# Mutating an antibody Fv against a zinc finger domain-containing protein

The target is a zinc finger domain-containing protein from Eubacteriales: MDQVVFCQSCGMPLESDDVKGTEKDGSKSECYCSYCYQNGGFTQDITMDEMIEINLNYLDEWNKGAEQKVTVEQAREQLRQFLPTLKRWQP

The starting Fv, numbered sequentially along each chain: VH: QVQLVQSGAEVKKPGSSVKVSCKASGYDKTFRNVHWVRQAPGQGLEWIGYIRRSDGYTEYNQKFKDKATITADESTNTAYMELSSLRSEDTAVYYCARGGLVFAYWGQGTLVTVSS VL: DIQMTQSPSTLSASVGDRVTITCSASSSVRYLHWYQQKPGKAPKLLIYTFNKLQSGVPARFSGSGSGTEFTLTISSLQPDDFATYYCHQSNGGRTTFGQGTKVEVK

Modelled complex:
């Protein structure tokens, strides 16, 4: 069974090495995508709330694949439950 | 809120160097990327590069990699950009800006004039 | 690096006009922002992440687009809106500005 791995910063799927970020030694990150993580550090100096709003920009794309569409407020609440489980946003 | 205060205007001779400072103040003194942006007279905005304050990692626009050196001093919450081997085409306003995603906060700009 | 091309370079308009500025990228961008700049001043953030209005920015400003084509719209131009506008992309730390669009009095 294939394991789906998500970026521990933004939640995007890490489906191939092409979308993975880089560690300080240049190796591919197993935790973070290339938009979020380069050379062993985060590229974006943002809060979790800011990341939630970034993810909401893709709501229409989410709804295209869903049998039940969600509203912006429903999606925001789902992200408020989801993002804190990701490694970047844990204390 | 965050305020970015830059050092004052500079008049320099060709061949010299200049170091512009950008001090962040306000309640958010933690890890913040600092970007530098150039605007030559009558021209558009050009990204120079940035420093990631958490570990000092820098990245530069290829155009400026042999011209600009970006550093930071964590004890004073200040970033610096040094321009070397100044020429007349380096005359510009230099801005610092905070953020890796958006530049919501900008310094007031530092005019560097290079003339003989 | 992703090249950003704005159109038009200069736009003459009157108060009350609907103003549309476009920004084209050489490849898909992850984040796209818009800034306003007036002479002698630092740029001011208007729109972040494609279509989000920055706090304090009037509702007559809006952003749209995705992928490689983006639009800034001013629904009814006001005297305060005569300025130069820049699009700005960021992909993993490296960024690029468009060349700017000057909106001037007709």
């Amino acid at each position: 069974m294939d394991q789906v791995v998500f970026c521990q910063s933004c939640g995007m799927p890490l489906e191939s090495d092409d979308v993975k970020g880089t560690e300080k030694d240049g190796s591919k990150s197993e935790c973070y995508c290339s938009y979020c993580y380069q050379n062993g550090g985060f590229t974006q100096d943002i809060t979790m709330d800011e990341m939630i709003e970034i993810n909401l920009n893709y709501l229409d794309e989410w709804n295209k694949g869903a049998e039940q569409k969600v509203t912006v407020e429903q999606a925001r609440e789902q992200l408020r439950q989801f993002l804190p489980t990701l490694k970047r946003w844990q204390p | 809120q965050v305020q970015l205060v830059q050092s004052g205007a500079e008049v320099k001779k060709p061949g010299s160097s200049v170091k512009v400072s950008c001090k962040a103040s306000g309640y958010d003194k933690t890890f913040r990327n600092v970007h530098w942006v150039r605007q030559a007279p009558g021209q558009g905005l050009e990204w120079i590069g940035y420093i990631r304050r958490s570990d000092g990692y820098t990245e530069y626009n290829q155009k400026f990699k042999d011209k600009a050196t970006i550093t930071a001093d964590e004890s004073t919450n200040t970033a610096y950009m040094e321009l070397s081997s100044l020429r007349s085409e380096d005359t510009a306003v230099y801005y610092c800006a905070r953020g890796g995603l958006v530049f919501a906060y900008w310094g007031q700009g530092t005019l560097v004039t290079v003339s003989s | 690096d992703i090249q950003m091309t704005q159109s038009p370079s200069t736009l003459s308009a009157s108060v009350g006009d609907r103003v549309t500025i476009t920004c084209s990228a050489s490849s898909s961008v992850r984040y796209l922002h818009w800034y306003q700049q007036k002479p002698g001043k630092a740029p001011k953030l208007l729109i972040y992440t494609f279509n989000k209005l920055q706090s304090g920015v009037p509702a007559r400003f809006s952003g749209s687009g995705s992928g490689t084509e983006f639009t800034l719209t001013i629904s009814s131009l006001q005297p305060d809106d005569f300025a130069t506008y820049y699009c700005h992309q960021s992909n993993g730390g490296r960024t690029t500005f468009g060349q700017g669009t000057k909106v001037e009095v007709k």

Every structure, gain and loss described here is a computational estimate, not a measurement.

1. The first trial pairs heavy-chain R52→F in CDR-H2 with light-chain R30→V in CDR-L1. The starting Fv has no reliable pose, so neither arginine has known partners. The variant is predicted to bind worse and is dropped. Its placement is also uncertain, leaving the loss unexplained.

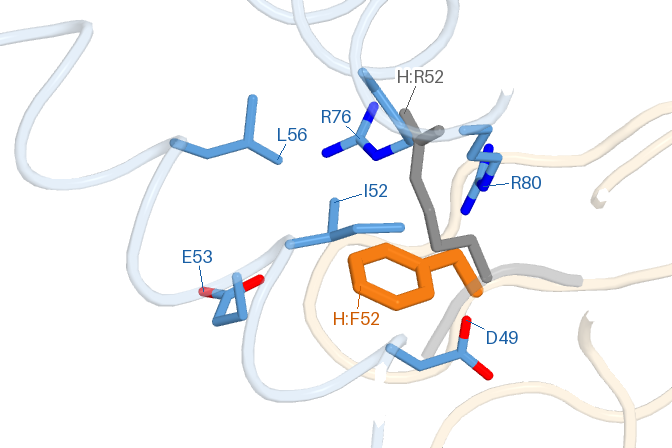
Heavy-chain R52→F near target D49, I52, E53, L56, R76 and R80, with the old binder overlaid on the new pose (old side chain gray, new orange, target residues blue). Dashes in these pictures mark polar contacts in a single prediction; the text counts only contacts that most of the models share.

2. Light-chain R30→F alone trades that arginine for an aromatic ring. The Fv is now expected to bind less readily than the starting baseline. No dependable pose emerges to show why.

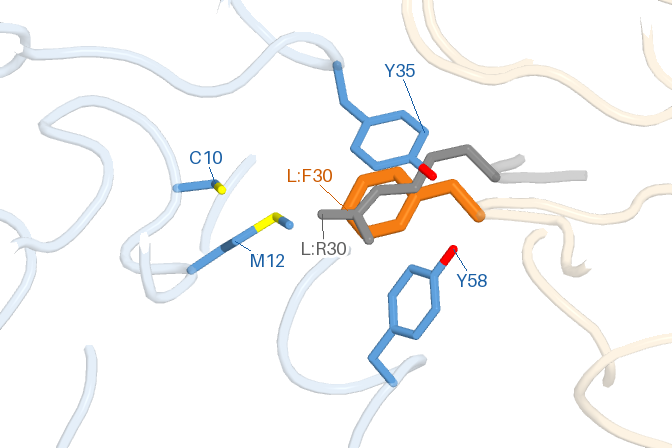
Light-chain R30→F with target C10, M12, Y35 and Y58.

3. Heavy-chain R52→A cuts the CDR-H2 arginine back to a methyl group. Carrying it, the Fv is predicted to be a weaker binder than the baseline. Its contacts remain unresolved, but this single mutation suggests that the arginine's length or charge is useful.

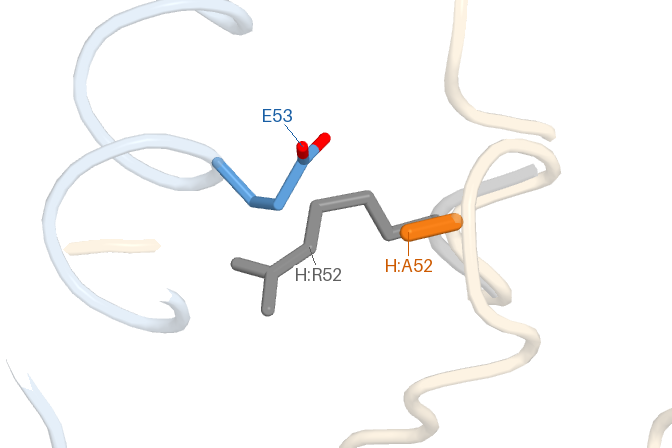
Heavy-chain R52→A near target E53, with the old binder overlaid on the new pose.

4. Light-chain R30→N/N51→P puts a small amide in CDR-L1 and a proline in CDR-L2, at positions with no established contacts. Modelled association is disfavored relative to the baseline. The pose is still too uncertain to offer a reason, and the starting sequence stays.

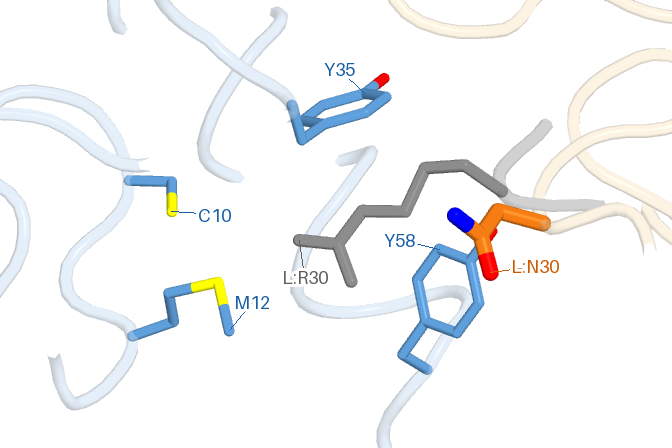
Light-chain R30→N with target C10, M12, Y35 and Y58.

5. Heavy-chain F31→Y/R32→K makes conservative swaps in CDR-H1, where the old residues' partners are unknown. The predicted hold on the target is tighter, and this becomes the baseline. A credible pose now appears: both new residues rest against target D45, and heavy-chain K32 hydrogen-bonds to it through its backbone. The loop may be anchoring on that aspartate, though neither mutation can be credited alone.

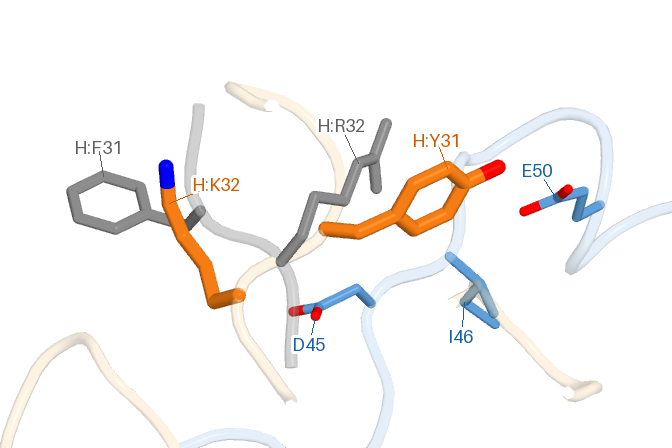
Heavy-chain F31→Y/R32→K with target D45, I46 and E50.

6. Light-chain R30→Y/N91→R changes residues in CDR-L1 and CDR-L3 that both lie against target Y35. The variant binds worse in the prediction and is set aside. The pose becomes uncertain again, perhaps because the fit around that tyrosine is disturbed.

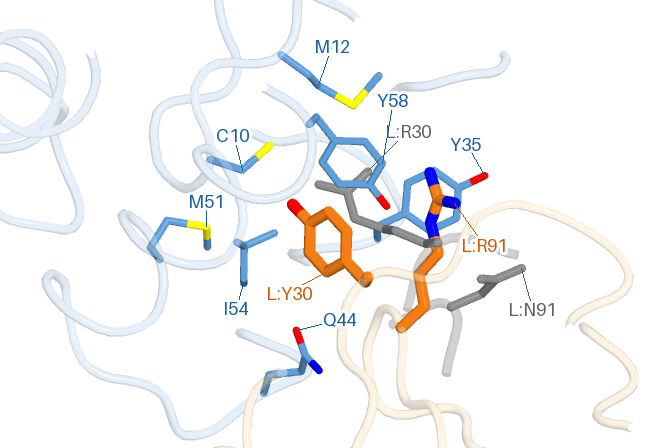
Light-chain R30→Y/N91→R with target C10, M12, Y35, Q44, M51, I54 and Y58.

7. Heavy-chain N33→I replaces a CDR-H1 asparagine whose side chain hydrogen-bonds to the backbone of target T43, and whose backbone bonds to target D45. The Fv is now predicted to bind far more readily, and the mutation joins the baseline. Isoleucine keeps the backbone bond and lies along target T43, Q44 and D45. CDR-H3 engages too: heavy-chain R98 forms a salt bridge with target D45, heavy-chain G99 bonds to the same residue backbone to backbone, and heavy-chain L101 meets target E50. A branched, nonpolar side chain probably seats this target loop in a way that lets CDR-H3 close on it.

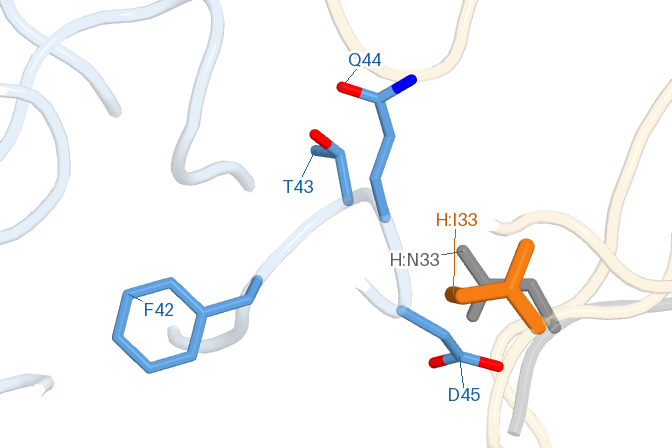
Heavy-chain N33→I with target F42, T43, Q44 and D45.

8. Heavy-chain Y57→L comes with light-chain T49→V. The CDR-H2 tyrosine leans on target Q38 and N39, while the CDR-L2 threonine just grazes target I54 and N57. Predicted binding is far worse, so the variant is discarded. It has no trustworthy pose. Losing the flat ring or either hydroxyl could hurt beside these mostly polar residues, but the effects cannot be separated.

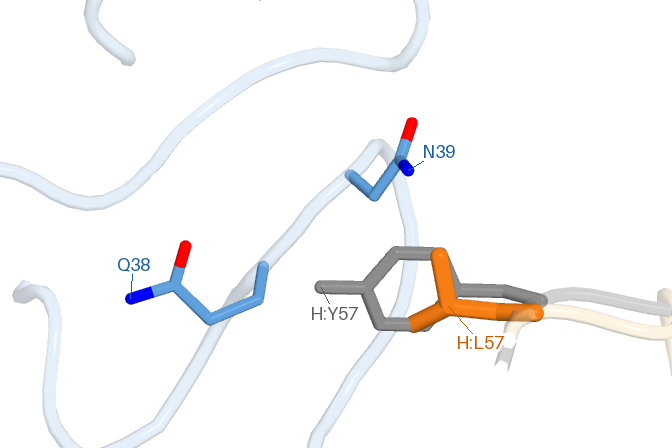
Heavy-chain Y57→L with target Q38 and N39.

9. Heavy-chain Y50→D/R98→Y replaces a CDR-H2 tyrosine that brushes target T43 and the arginine paired with target D45. With these mutations, the Fv is expected to be a much weaker binder than the baseline. It can no longer be placed reliably. Charge is a plausible cause, since the pair removes a positive group and adds a negative one near an acidic part of the target.

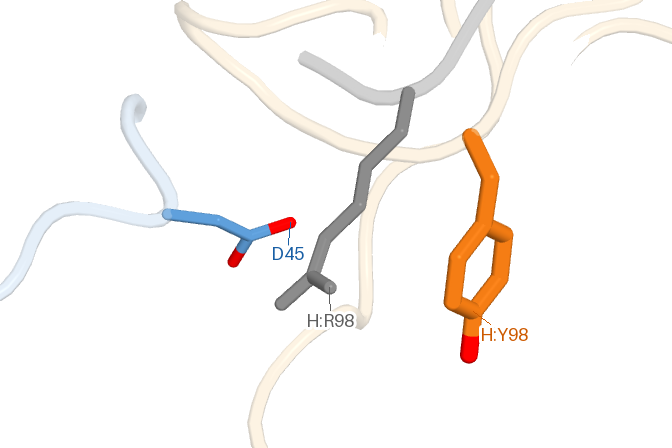
Heavy-chain R98→Y with target D45.

10. Heavy-chain I33→H/Y57→S alters the isoleucine lying along target T43 to D45 and the tyrosine against target Q38 and N39. Computed association is strongly disfavored relative to the baseline. Histidine adds hydrogen bonds to target D45 and the backbone of F42 and T43, serine bonds to target N39, and heavy-chain D55 forms a salt bridge with target K24. However, the CDR-H3 contacts gained in trial 7 disappear. The new polar bonds, which must compete with water, apparently cannot make up for them.

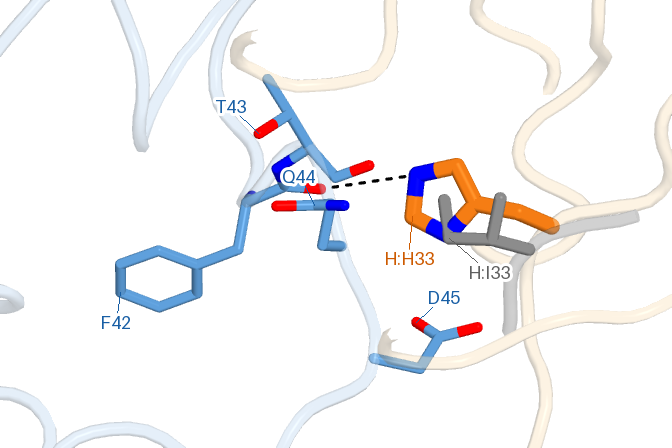
Heavy-chain I33→H with target F42, T43, Q44 and D45.

11. In light-chain K52→R/G93→P, the CDR-L2 lysine starts out touching target E53 and hydrogen-bonding to N57, while the CDR-L3 glycine's backbone bonds to target T43. The variant is predicted to bind far worse and is not kept. Arginine retains the N57 bond and gains a salt bridge with E53 and a bond to its backbone, but sits close to target R76. Proline touches T43 without bonding to it. Elsewhere, heavy-chain D55 pairs with target K24, light-chain T49 bonds to target N57, and light-chain G92 loses its bond to target Q44. Repulsion between the arginines, or proline's rigid backbone and missing amide hydrogen, may outweigh the gains.

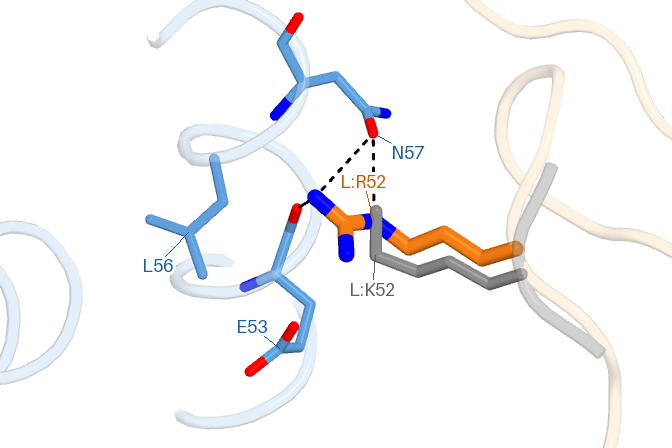
Light-chain K52→R with target E53, L56 and N57.

12. Heavy-chain V102→A trims a CDR-H3 residue with no lasting target contact, and light-chain G93→S revisits the glycine bonded to target T43. The Fv is now expected to bind more readily, and both mutations enter the baseline. Serine rests against T43, and the backbone bond from light-chain G92 moves from target Q44 to T43. Heavy-chain D55 gains its salt bridge with target K24, and light-chain T49 its bond to target N57. Those last contacts also appear in trial 11, so they do not guarantee improvement. Serine may provide packing without proline's constraints, but the alanine could contribute too.

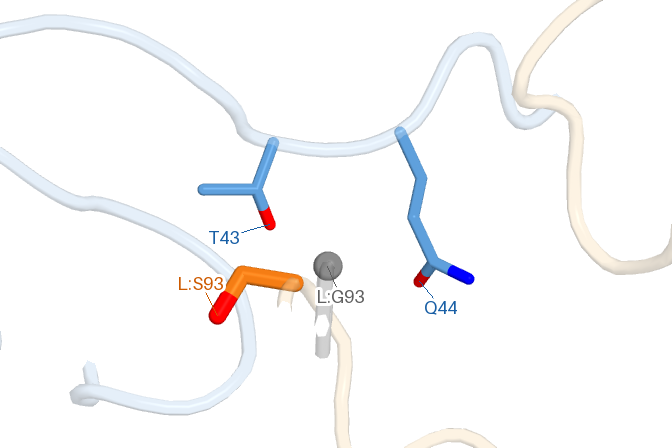
Light-chain G93→S with target T43 and Q44.

13. Heavy-chain V34→I in CDR-H1 and light-chain T95→H in CDR-L3 enlarge residues that make no consistent contact with the target. Carrying both, the Fv is predicted to be a weaker binder than the baseline. Neither new side chain engages the target, yet the salt bridge between heavy-chain R98 and target D45 is lost. The extra bulk may act indirectly by shifting neighboring loops.

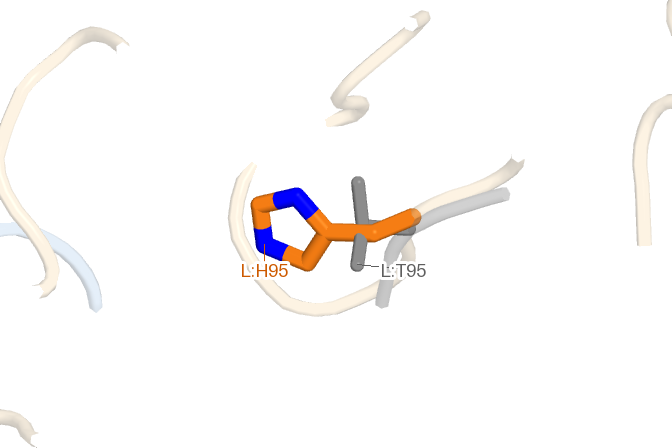
Light-chain T95→H, with no target residue near enough to draw.

14. Heavy-chain I33→T/G100→R changes the isoleucine along target T43 to D45 and a CDR-H3 glycine that skims target Q44 and D45. Modelled association is much less favorable than the baseline's. Arginine lies against D45 and forms a salt bridge with target E50, but threonine hardly reaches T43 and D45. Heavy-chain R98 and G99 lose their bonds to target D45, as does light-chain T49 to target N57. Thinner packing from threonine or crowding from arginine could be responsible.

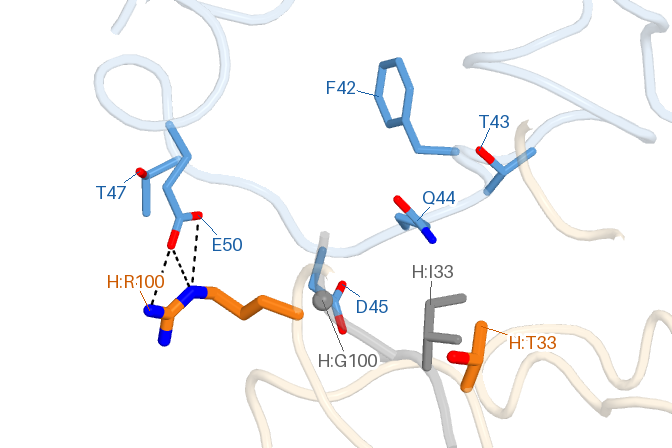
Heavy-chain I33→T/G100→R with target F42, T43, Q44, D45, T47 and E50.

15. Light-chain Y31→F/F50→L removes a hydroxyl from the CDR-L1 ring against target I54 and replaces the CDR-L2 ring against target N57. The computed effect is a looser hold, so the baseline stands. The new phenylalanine still meets I54, whereas leucine finds no stable contact. Lost packing on N57 is the visible suspect, although the hydroxyl may also matter.

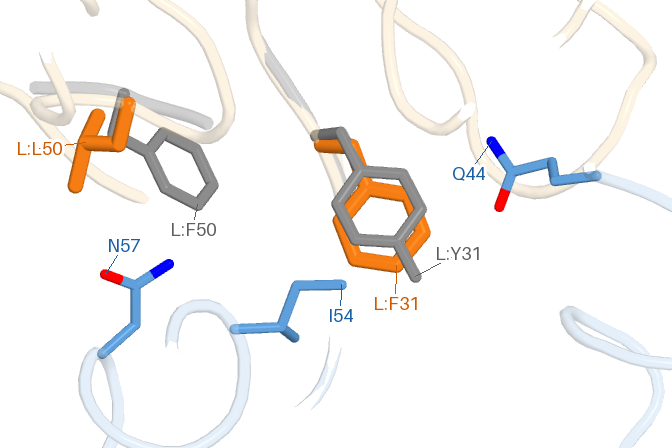
Light-chain Y31→F/F50→L with target Q44, I54 and N57.

16. Heavy-chain T30→P/I33→Q swaps a CDR-H1 threonine in glancing contact with target D45 and the isoleucine covering target T43 to D45. The variant is dropped, with far worse predicted binding. Proline stays peripheral, and glutamine bonds to the backbone of T43 but packs only against D45. Heavy-chain Y57 and G100 gain hydrogen bonds, while heavy-chain R52 loses its bonds to the backbone of target G41 and F42, and heavy-chain R98 loses its salt bridge. A polar residue at position 33 again seems to unsettle surrounding contacts, though proline may share the blame.

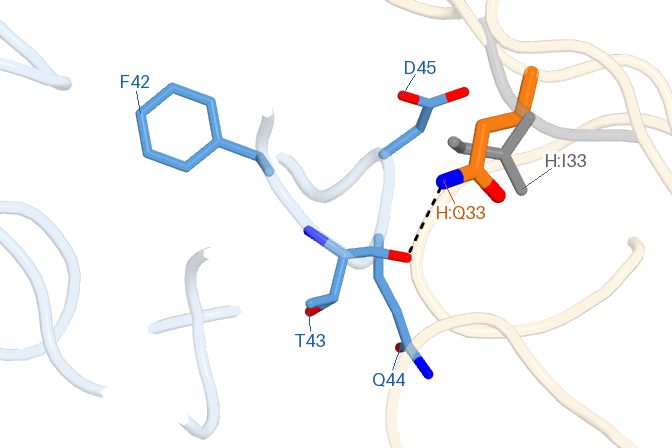
Heavy-chain I33→Q with target F42, T43, Q44 and D45.

The best design comes from trial 12 and is predicted to bind far better than the start. It carries heavy-chain F31→Y/R32→K/N33→I/V102→A and light-chain G93→S: VH: QVQLVQSGAEVKKPGSSVKVSCKASGYDKTYKIVHWVRQAPGQGLEWIGYIRRSDGYTEYNQKFKDKATITADESTNTAYMELSSLRSEDTAVYYCARGGLAFAYWGQGTLVTVSS VL: DIQMTQSPSTLSASVGDRVTITCSASSSVRYLHWYQQKPGKAPKLLIYTFNKLQSGVPARFSGSGSGTEFTLTISSLQPDDFATYYCHQSNGSRTTFGQGTKVEVK

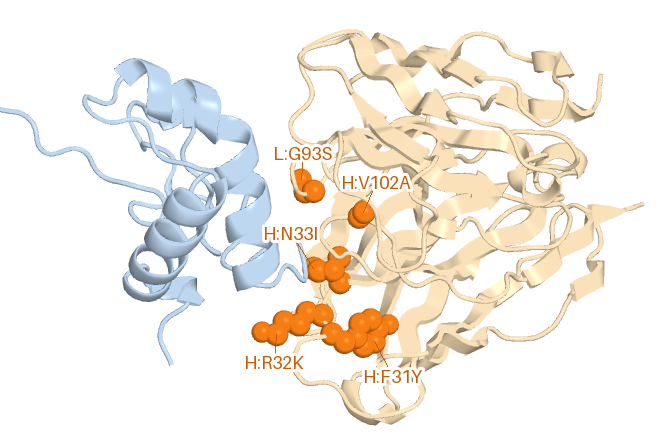
The final complex, with the target pale blue, the Fv pale orange and side chains that differ from the start as orange spheres.

The predictions favor a binder built around the target's T43 to D45 loop. The clearest preference is for nonpolar isoleucine at heavy-chain position 33. It beats asparagine directly, and variants with histidine, threonine or glutamine fare far worse, though each carries a second mutation. Target D45 is best served by a positive charge at heavy-chain R98 and backbone bonds from heavy-chain K32, I33 and G99.

Around that center, the favored heavy chain uses R52 to bond to the backbone of target Q38, N39, G41 and F42, aromatic Y57 to cover Q38 and N39, and acidic D55 to meet target K24. Its nonpolar L101 sits against target I46, E50 and I54. The light chain keeps R30 and N91 against target Y35, and small G92 and S93 beside target T43. It also sets its Y31 and F50 rings and polar T49 and K52 along the target helix bearing E53, I54 and N57.

The predictions discourage replacing heavy-chain R52 or light-chain R30. Less certainly, because the mutations come in pairs, they argue against removing contacting rings, adding loop prolines or bringing positive charge near target R76. Above all, they disfavor gaining a hydrogen bond or salt bridge at the cost of the contacts around target D45.